Engineer: The target is a HIT domain protein from Nitrososphaeria: MNSINKCVFCEIVNGNIKARKIYETEHSIAILDAFPLKDGHSLIISKSHKPKIQDLSLIENRDIFDALHLLTEKIEKSMNCSSSLIGIHNGRDAGQEIPHFHIHIIPIAESNEKISIHSLFSKRDTQGSDLDEQWRKISKEIQRN

The starting design is a 78-residue minibinder: SEEEEFRRRLAALPRSSPRAYELAKEEGLDEEALRVLARYGARRGPRFFRRQSEETNREIAQIIKAAVEFGFPRLIFQ

Predicted starting complex, target first:
Amino acid sequence: MNSINKCVFCEIVNGNIKARKIYETEHSIAILDAFPLKDGHSLIISKSHKPKIQDLSLIENRDIFDALHLLTEKIEKSMNCSSSLIGIHNGRDAGQEIPHFHIHIIPIAESNEKISIHSLFSKRDTQGSDLDEQWRKISKEIQRN
Amino acid sequence: SEEEEFRRRLAALPRSSPRAYELAKEEGLDEEALRVLARYGARRGPRFFRRQSEETNREIAQIIKAAVEFGFPRLIFQ
């Protein structure tokens, strides 16, 4: 097996790497991040191997952002959050290590500290719960009407 | 130094999360992949791995192994 041209997100999309899928559209899959920064931290990953938002076709972009619109509330609600930080590392210089388009959806719980793009990546979160339980909660919320 | 702190975290992984470390070795993670695992563990604290099933910790290890093999050792910062 030759892995020279493999991408972790491509391998997740094609089923070679197991992931906690919560939703799927024609042009995307949504999964619980295996390395969540906060409970419920999810990814919407393009099915095509294209790195930046502008590399996707308009049809792909519409499909993916429709999924974002649908999933954001469900993910927040599943984690008892009323807010989320939504972000895209759009290119290597913006912190994209894997050149494959994906959107982060990070539920943010109410707290005395304000969370921002700057503070999220520097703070430790030692209260992370079981991934299978997070996955169950999100999946249950997505199944609701 | 930051490098010395990182080495300390890696050396502590077998003690703080012995089962997750053992599973990672069983999955064939090399030193670079173990460093990635230790870095994530330091971010989430030692209880994170203990809160996951053995199957989940094996899956985490496999994703890290694949990421390192594919040339993306900093996956957890995506």

Where do they meet?

Analyst: Binder helix 5 covers the target's loop residue Phe35 and pairs with its Lys18 and Arg20. Helices 3 and 4 follow the target's stretch from Phe121 to Leu131, while the binder's tail lies against target Glu97 and Ile98. Every structure and binding outcome here is a computer prediction, not a measurement.

Engineer: What happens with Arg43→Ile in binder helix 3 and Phe72→Lys in the tail?

Analyst: The variant is predicted to bind more weakly, with no reliable placement. Arg43 originally touches target Leu37 and Phe121 and donates hydrogen bonds, which isoleucine's side chain cannot; Phe72 rests on target Glu97, Ile98 and Pro99. Either replacement could be responsible.

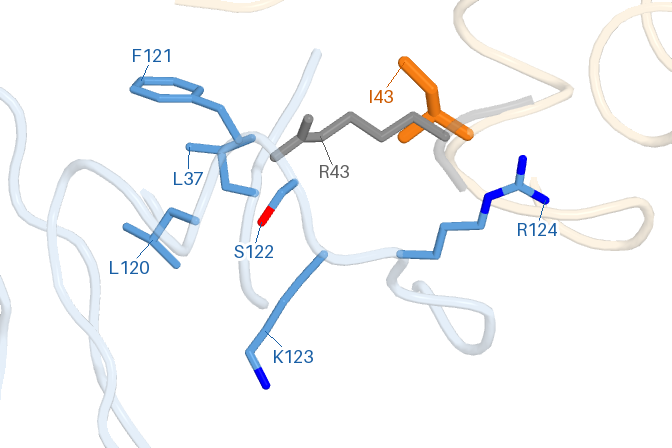
Arg43→Ile near target Leu37 and Phe121, with the old side chain gray, the new one orange and target residues blue. In every panel, a dashed line is a polar contact in that particular model; the text counts only contacts that most of the models share.

Engineer: And Thr56→Gln, in helix 5?

Analyst: It is predicted to bind far more weakly. Threonine hydrogen-bonds to target Arg20 and Asp132 and touches Leu131. Glutamine may be too long for that space, though its position is uncertain.

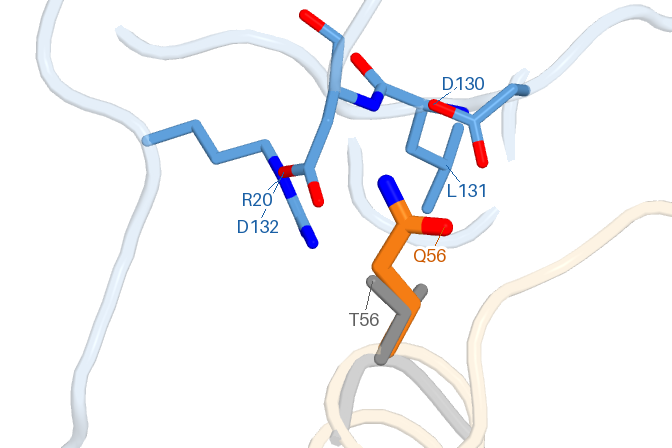
Thr56→Gln laid onto the earlier pose, near target Arg20, Leu131 and Asp132.

Engineer: What about Thr56→Glu with Ile60→Val, in the same helix?

Analyst: This pair is also predicted to bind far more weakly, without a dependable pose. Glutamate puts length and negative charge near target Asp132, and valine shortens a side chain covering target Phe35. Their effects cannot be separated.

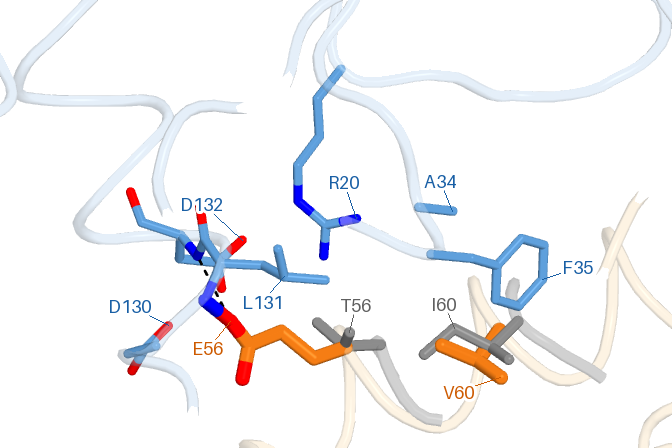
Thr56→Glu and Ile60→Val near target Arg20, Phe35 and Asp132.

Engineer: How does Leu75→Phe fare in the tail?

Analyst: It is predicted to bind more tightly and becomes the current lead. Leucine touches only target Ile98; the ring also reaches target Phe35, plausibly joining two hydrophobic surfaces.

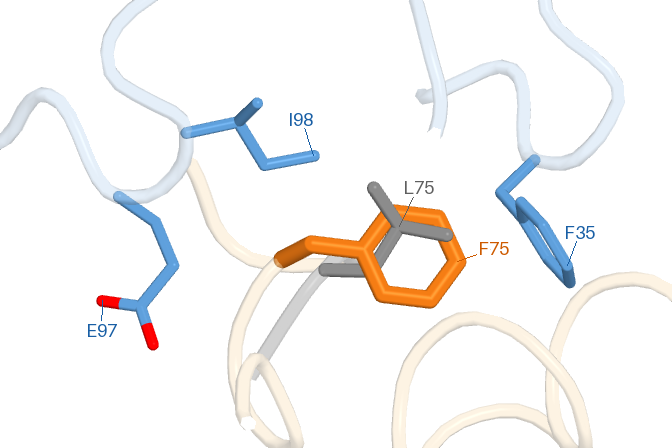
Leu75→Phe beside target Phe35 and Ile98.

Engineer: And Phe75→Tyr?

Analyst: Predicted binding is weaker. Tyrosine keeps both contacts and adds target Phe9, but binder Tyr40 and Gln78 lose hydrogen bonds to the target's backbone. The hydroxyl may fit poorly in these nonpolar surroundings, so Phe75 stays.

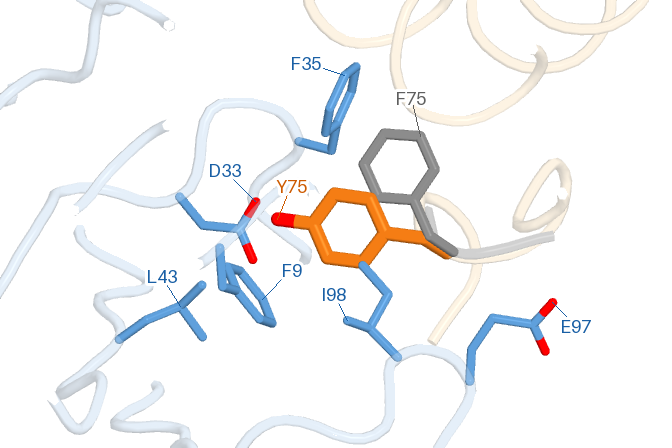
Phe75→Tyr among target Phe9, Phe35 and Ile98.

Engineer: What do Arg43→Gln and, in helix 5, Glu59→Gln do together?

Analyst: Predicted binding hardly changes, so neither is kept. Gln43 trades contacts with target Leu37, Phe121 and Asp125 for a hydrogen bond to target Arg124. At position 59, hydrogen bonds replace salt bridges to target Lys18 and Arg20. The new polar contacts may compensate for the old.

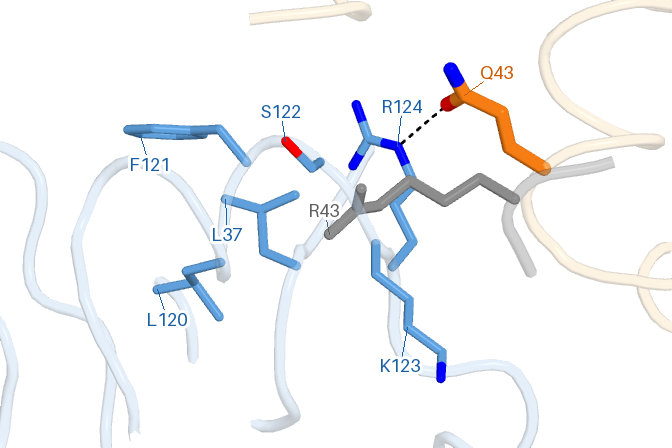
Arg43→Gln near target Leu37, Phe121 and Arg124.

Engineer: What about Phe72→Gln?

Analyst: This variant is predicted to bind more tightly and is now the current lead. Glutamine gives up packing against target Glu97 and Pro99, retains Ile98, and hydrogen-bonds to the backbone of target Lys6 and Val8. The amide apparently satisfies polar groups that a phenyl ring cannot.

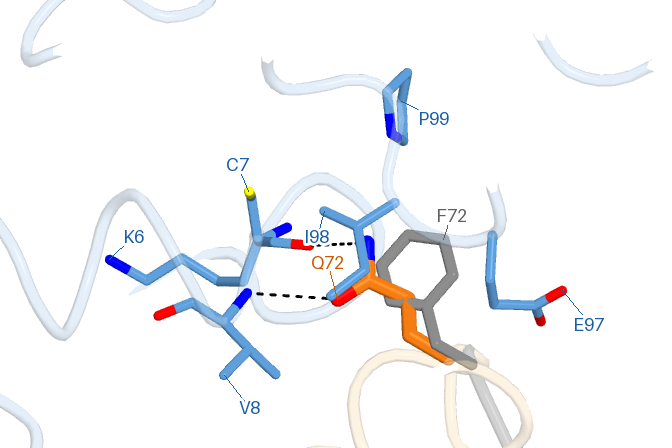
Phe72→Gln between target Lys6, Val8 and Ile98.

Engineer: And shortening it, with Gln72→Asn?

Analyst: It is predicted to bind about equally well. Asparagine still touches target Ile98 but bonds to the backbone of target Glu97 instead, suggesting that either backbone partner will serve. Gln72 remains.

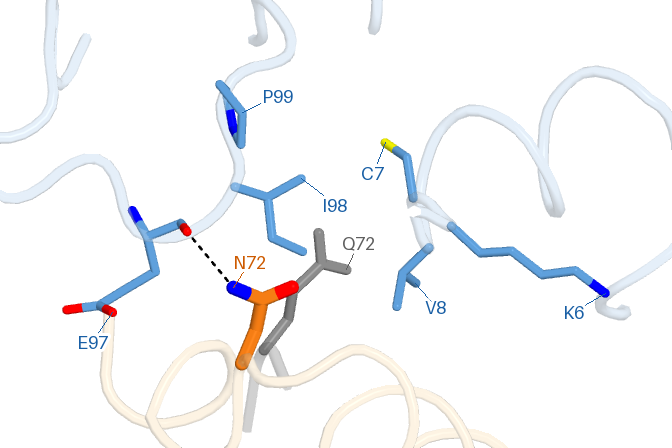
Gln72→Asn near target Lys6, Val8, Glu97 and Ile98.

Engineer: What does the reversal Phe75→Leu do now?

Analyst: Predicted binding is essentially unchanged. Leucine loses target Val8 and Glu97 but now reaches both Phe35 and Ile98, so the ring's earlier advantage seems to depend on its surroundings. The current lead keeps Phe75.

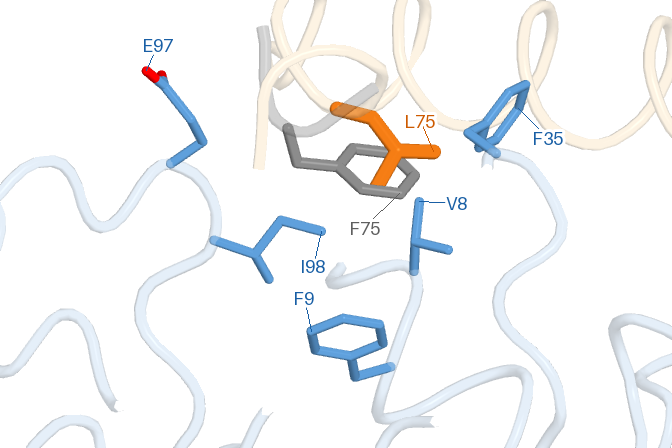
Phe75→Leu near target Val8, Phe35 and Ile98.

Engineer: How about Glu55→Lys with Phe70→Val, both in helix 5?

Analyst: Together they are predicted to bind more weakly. A salt bridge to target Lys18 gives way to two neighboring positive charges. Phe70 spans target Lys6, Cys7, Val8 and Glu11, whereas valine reaches only Lys6. Both changes could contribute.

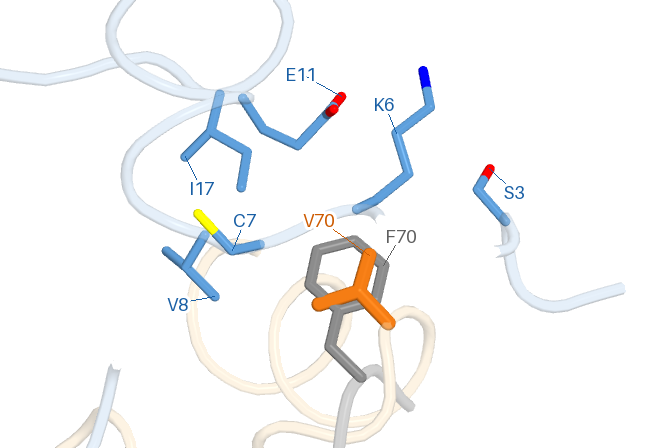
Phe70→Val beside target Lys6, Cys7, Val8 and Glu11.

Engineer: And Ile64→Phe, midway along that helix?

Analyst: The variant is predicted to bind more weakly. Isoleucine sits against target Phe35, but the ring finds no lasting contact, and binder Ile63 loses Phe35 too. Despite new hydrogen bonds from helix 3, the extra bulk probably spoils the fit.

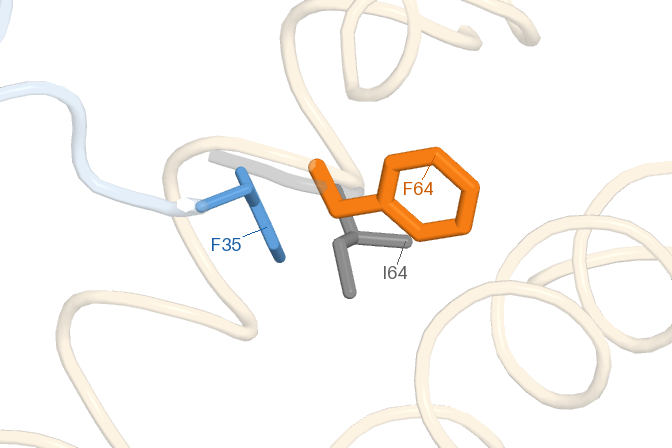
Ile64→Phe near target Phe35.

Engineer: What comes of Ile60→Met with Ala66→Val, also in helix 5?

Analyst: The pair is predicted to bind more tightly, making it the current lead. Methionine maintains contact with target Phe35, while valine settles against target Ile17, which alanine only grazes. Binder Tyr40 and Arg43 also gain hydrogen bonds to the target's backbone. Fuller hydrophobic packing may help, but neither replacement can be credited alone.

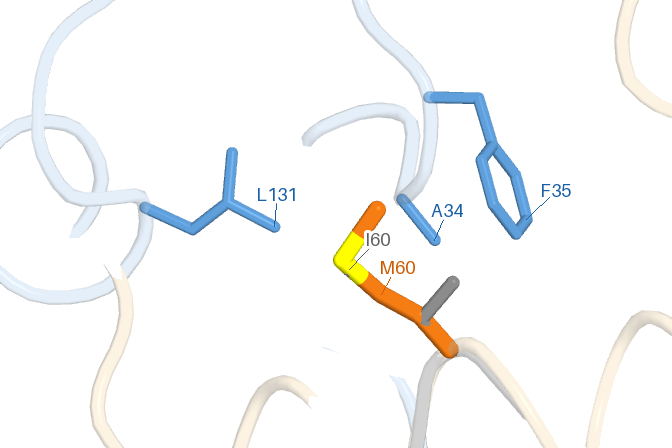
Ile60→Met near target Ala34, Phe35 and Leu131.

Engineer: And Ser16→Glu in helix 1 with Arg44→Lys in helix 3?

Analyst: Tighter binding is predicted, and both join the current lead. Position 16 has no consistent target contact before or after. Lysine keeps arginine's hydrogen bond to the target's Pro36 backbone, drops the one to Asp125, and switches its salt bridge from target Asp39 to Asp125. That pairing may be better, though Glu16 could contribute indirectly.

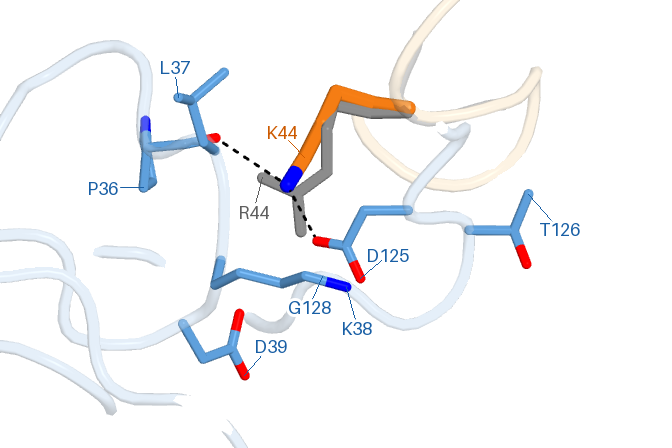
Arg44→Lys among target Pro36, Asp39 and Asp125.

Engineer: What about Thr56→Ser?

Analyst: It is predicted to bind much as before, and Thr56 stays. Serine loses contact with target Leu131 but keeps the hydrogen bond to Arg20 and adds one to Asp132. Given the longer replacements, a small hydroxyl side chain seems to suit this spot.

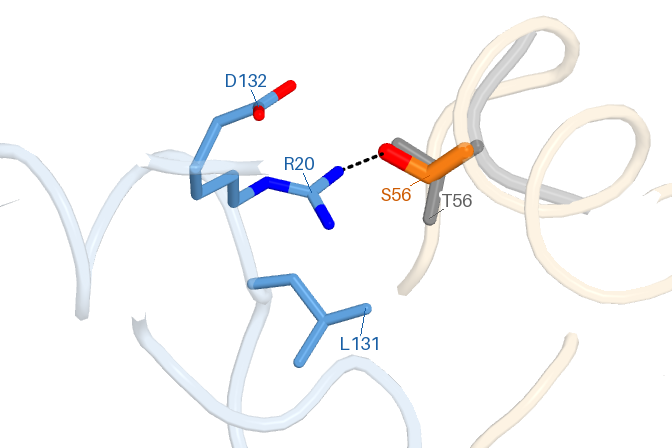
Thr56→Ser beside target Arg20, Leu131 and Asp132.

Engineer: How do Phe70→Tyr and Phe75→Val fare together?

Analyst: Predicted binding stays level, and neither is adopted. Tyrosine exchanges target Val8 for Asn5, hydrogen-bonding to its backbone, while valine retains target Ile98 but loses Phe35. A gain might be masking a loss.

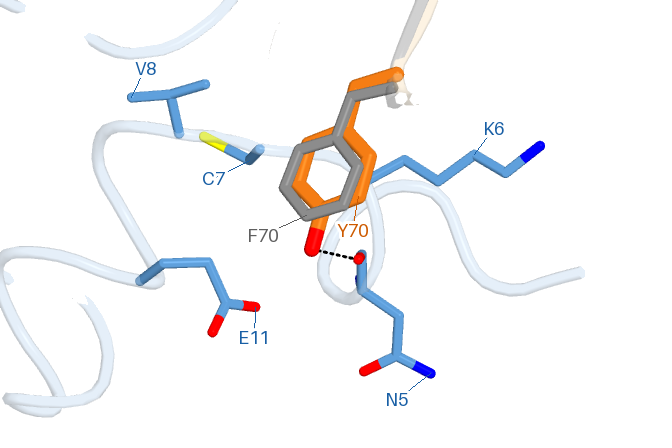
Phe70→Tyr near target Asn5, Lys6, Cys7 and Glu11.

Engineer: And Phe48→Glu, in helix 4?

Analyst: That is predicted to bind more weakly. The ring lies against target Gly128, whereas glutamate makes no sustained contact, and binder Tyr40 and Arg43 lose several hydrogen bonds. A flat nonpolar face probably suits the exposed backbone at glycine better than a charge does.

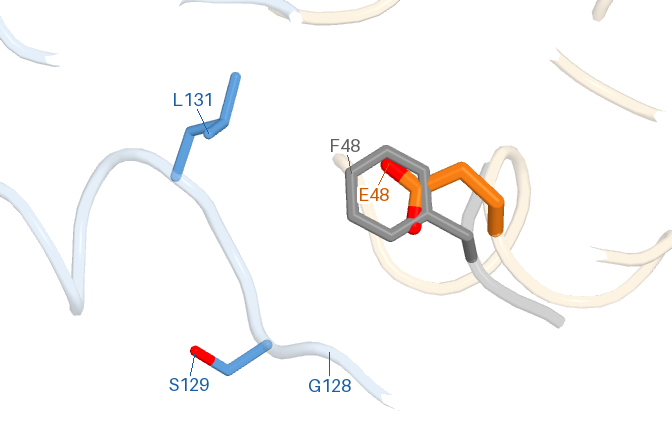
Phe48→Glu near target Gly128, Ser129 and Leu131.

Engineer: What does Phe6→Tyr do in binder helix 1?

Analyst: It makes no real difference to predicted binding and is left out. Neither ring engages the target consistently, so the hydroxyl presumably has little to offer.

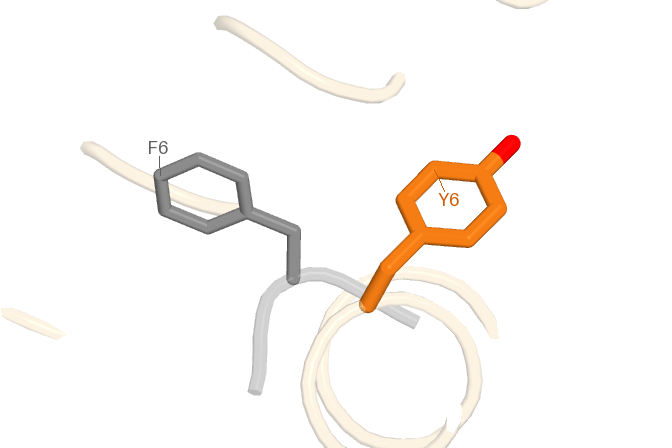
Phe6→Tyr, with no target residue near enough to draw.

Engineer: And Arg39→Glu, in helix 3?

Analyst: The variant is predicted to bind more tightly and becomes the current lead. Neither side chain holds a contact with the target, and binder Phe75 even loses target Phe35. Longer-range electrostatics might be involved, but the contacts do not explain the gain.

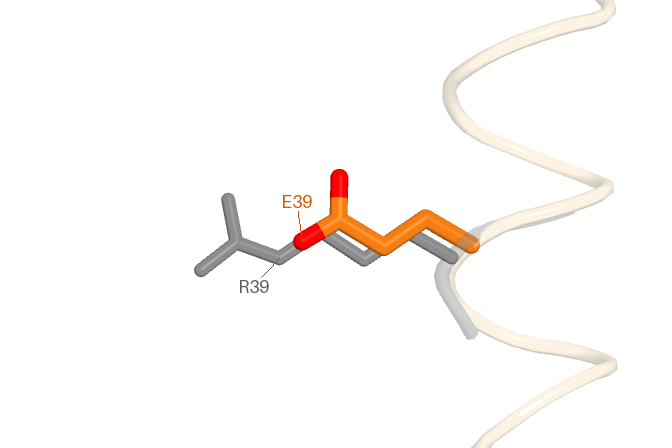
Arg39→Glu, with no target residue close enough to show.

Engineer: What about Ile64→Pro?

Analyst: It is predicted to bind far more weakly, with no trustworthy pose. Proline lacks a backbone amide hydrogen and likely distorts helix 5 just where isoleucine meets target Phe35. Ile64 stays.

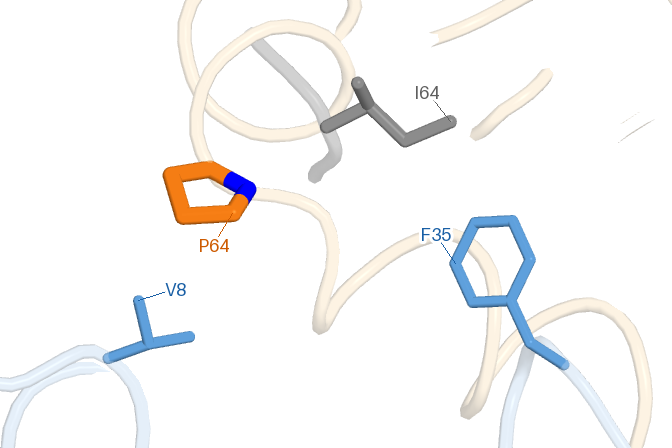
Ile64→Pro laid onto the earlier pose, near target Val8 and Phe35.

Engineer: Which design comes out best overall?

Analyst: The one carrying Ser16→Glu, Arg39→Glu, Arg44→Lys, Ile60→Met, Ala66→Val, Phe72→Gln and Leu75→Phe. It is predicted to bind far more tightly than the start, with a confidently modelled interface: SEEEEFRRRLAALPRESPRAYELAKEEGLDEEALRVLAEYGARKGPRFFRRQSEETNREMAQIIKVAVEFGQPRFIFQ

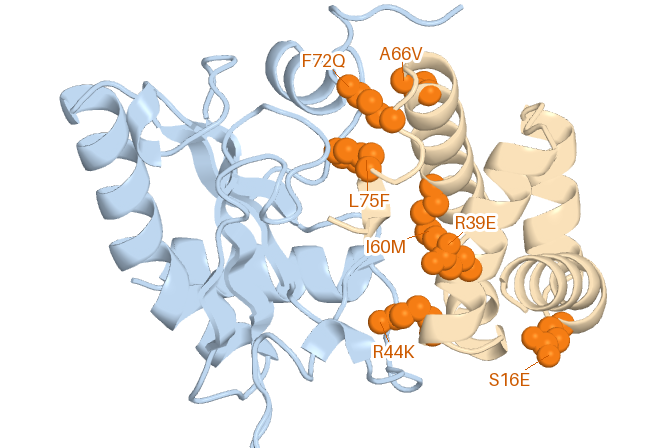
The final complex, with the target pale blue, the binder pale orange and side chains that differ from the start as orange spheres.

Engineer: So what does this target want from a binder?

Analyst: The predictions favor hydrophobic cover for target Phe35, supplied by binder Tyr40, Met60, Ile63, Ile64 and Ile76. They also favor rings at binder positions 48 and 70, against target Gly128 and the Lys6 to Glu11 segment, and phenylalanine or leucine at 75, beside target Ile98.

Around that core, they favor a small hydroxyl side chain at binder position 56 for target Arg20, and an amide at 72 for the target's backbone. Binder Arg43, Arg51 and Gln52 follow the target's Phe121 to Leu131 stretch, where Lys44 pairs with Asp125. Binder Glu55 and Glu59 complement target Lys18 and Arg20, although glutamine at 59 is tolerated in one pairing. Glutamate at 39 is favored for unclear reasons.

The predictions argue against long side chains at binder position 56, phenylalanine or proline at 64, tyrosine at 75 and glutamate at 48. Lysine at 55 with valine at 70, and isoleucine at 43 with lysine at 72, are disfavored as pairs.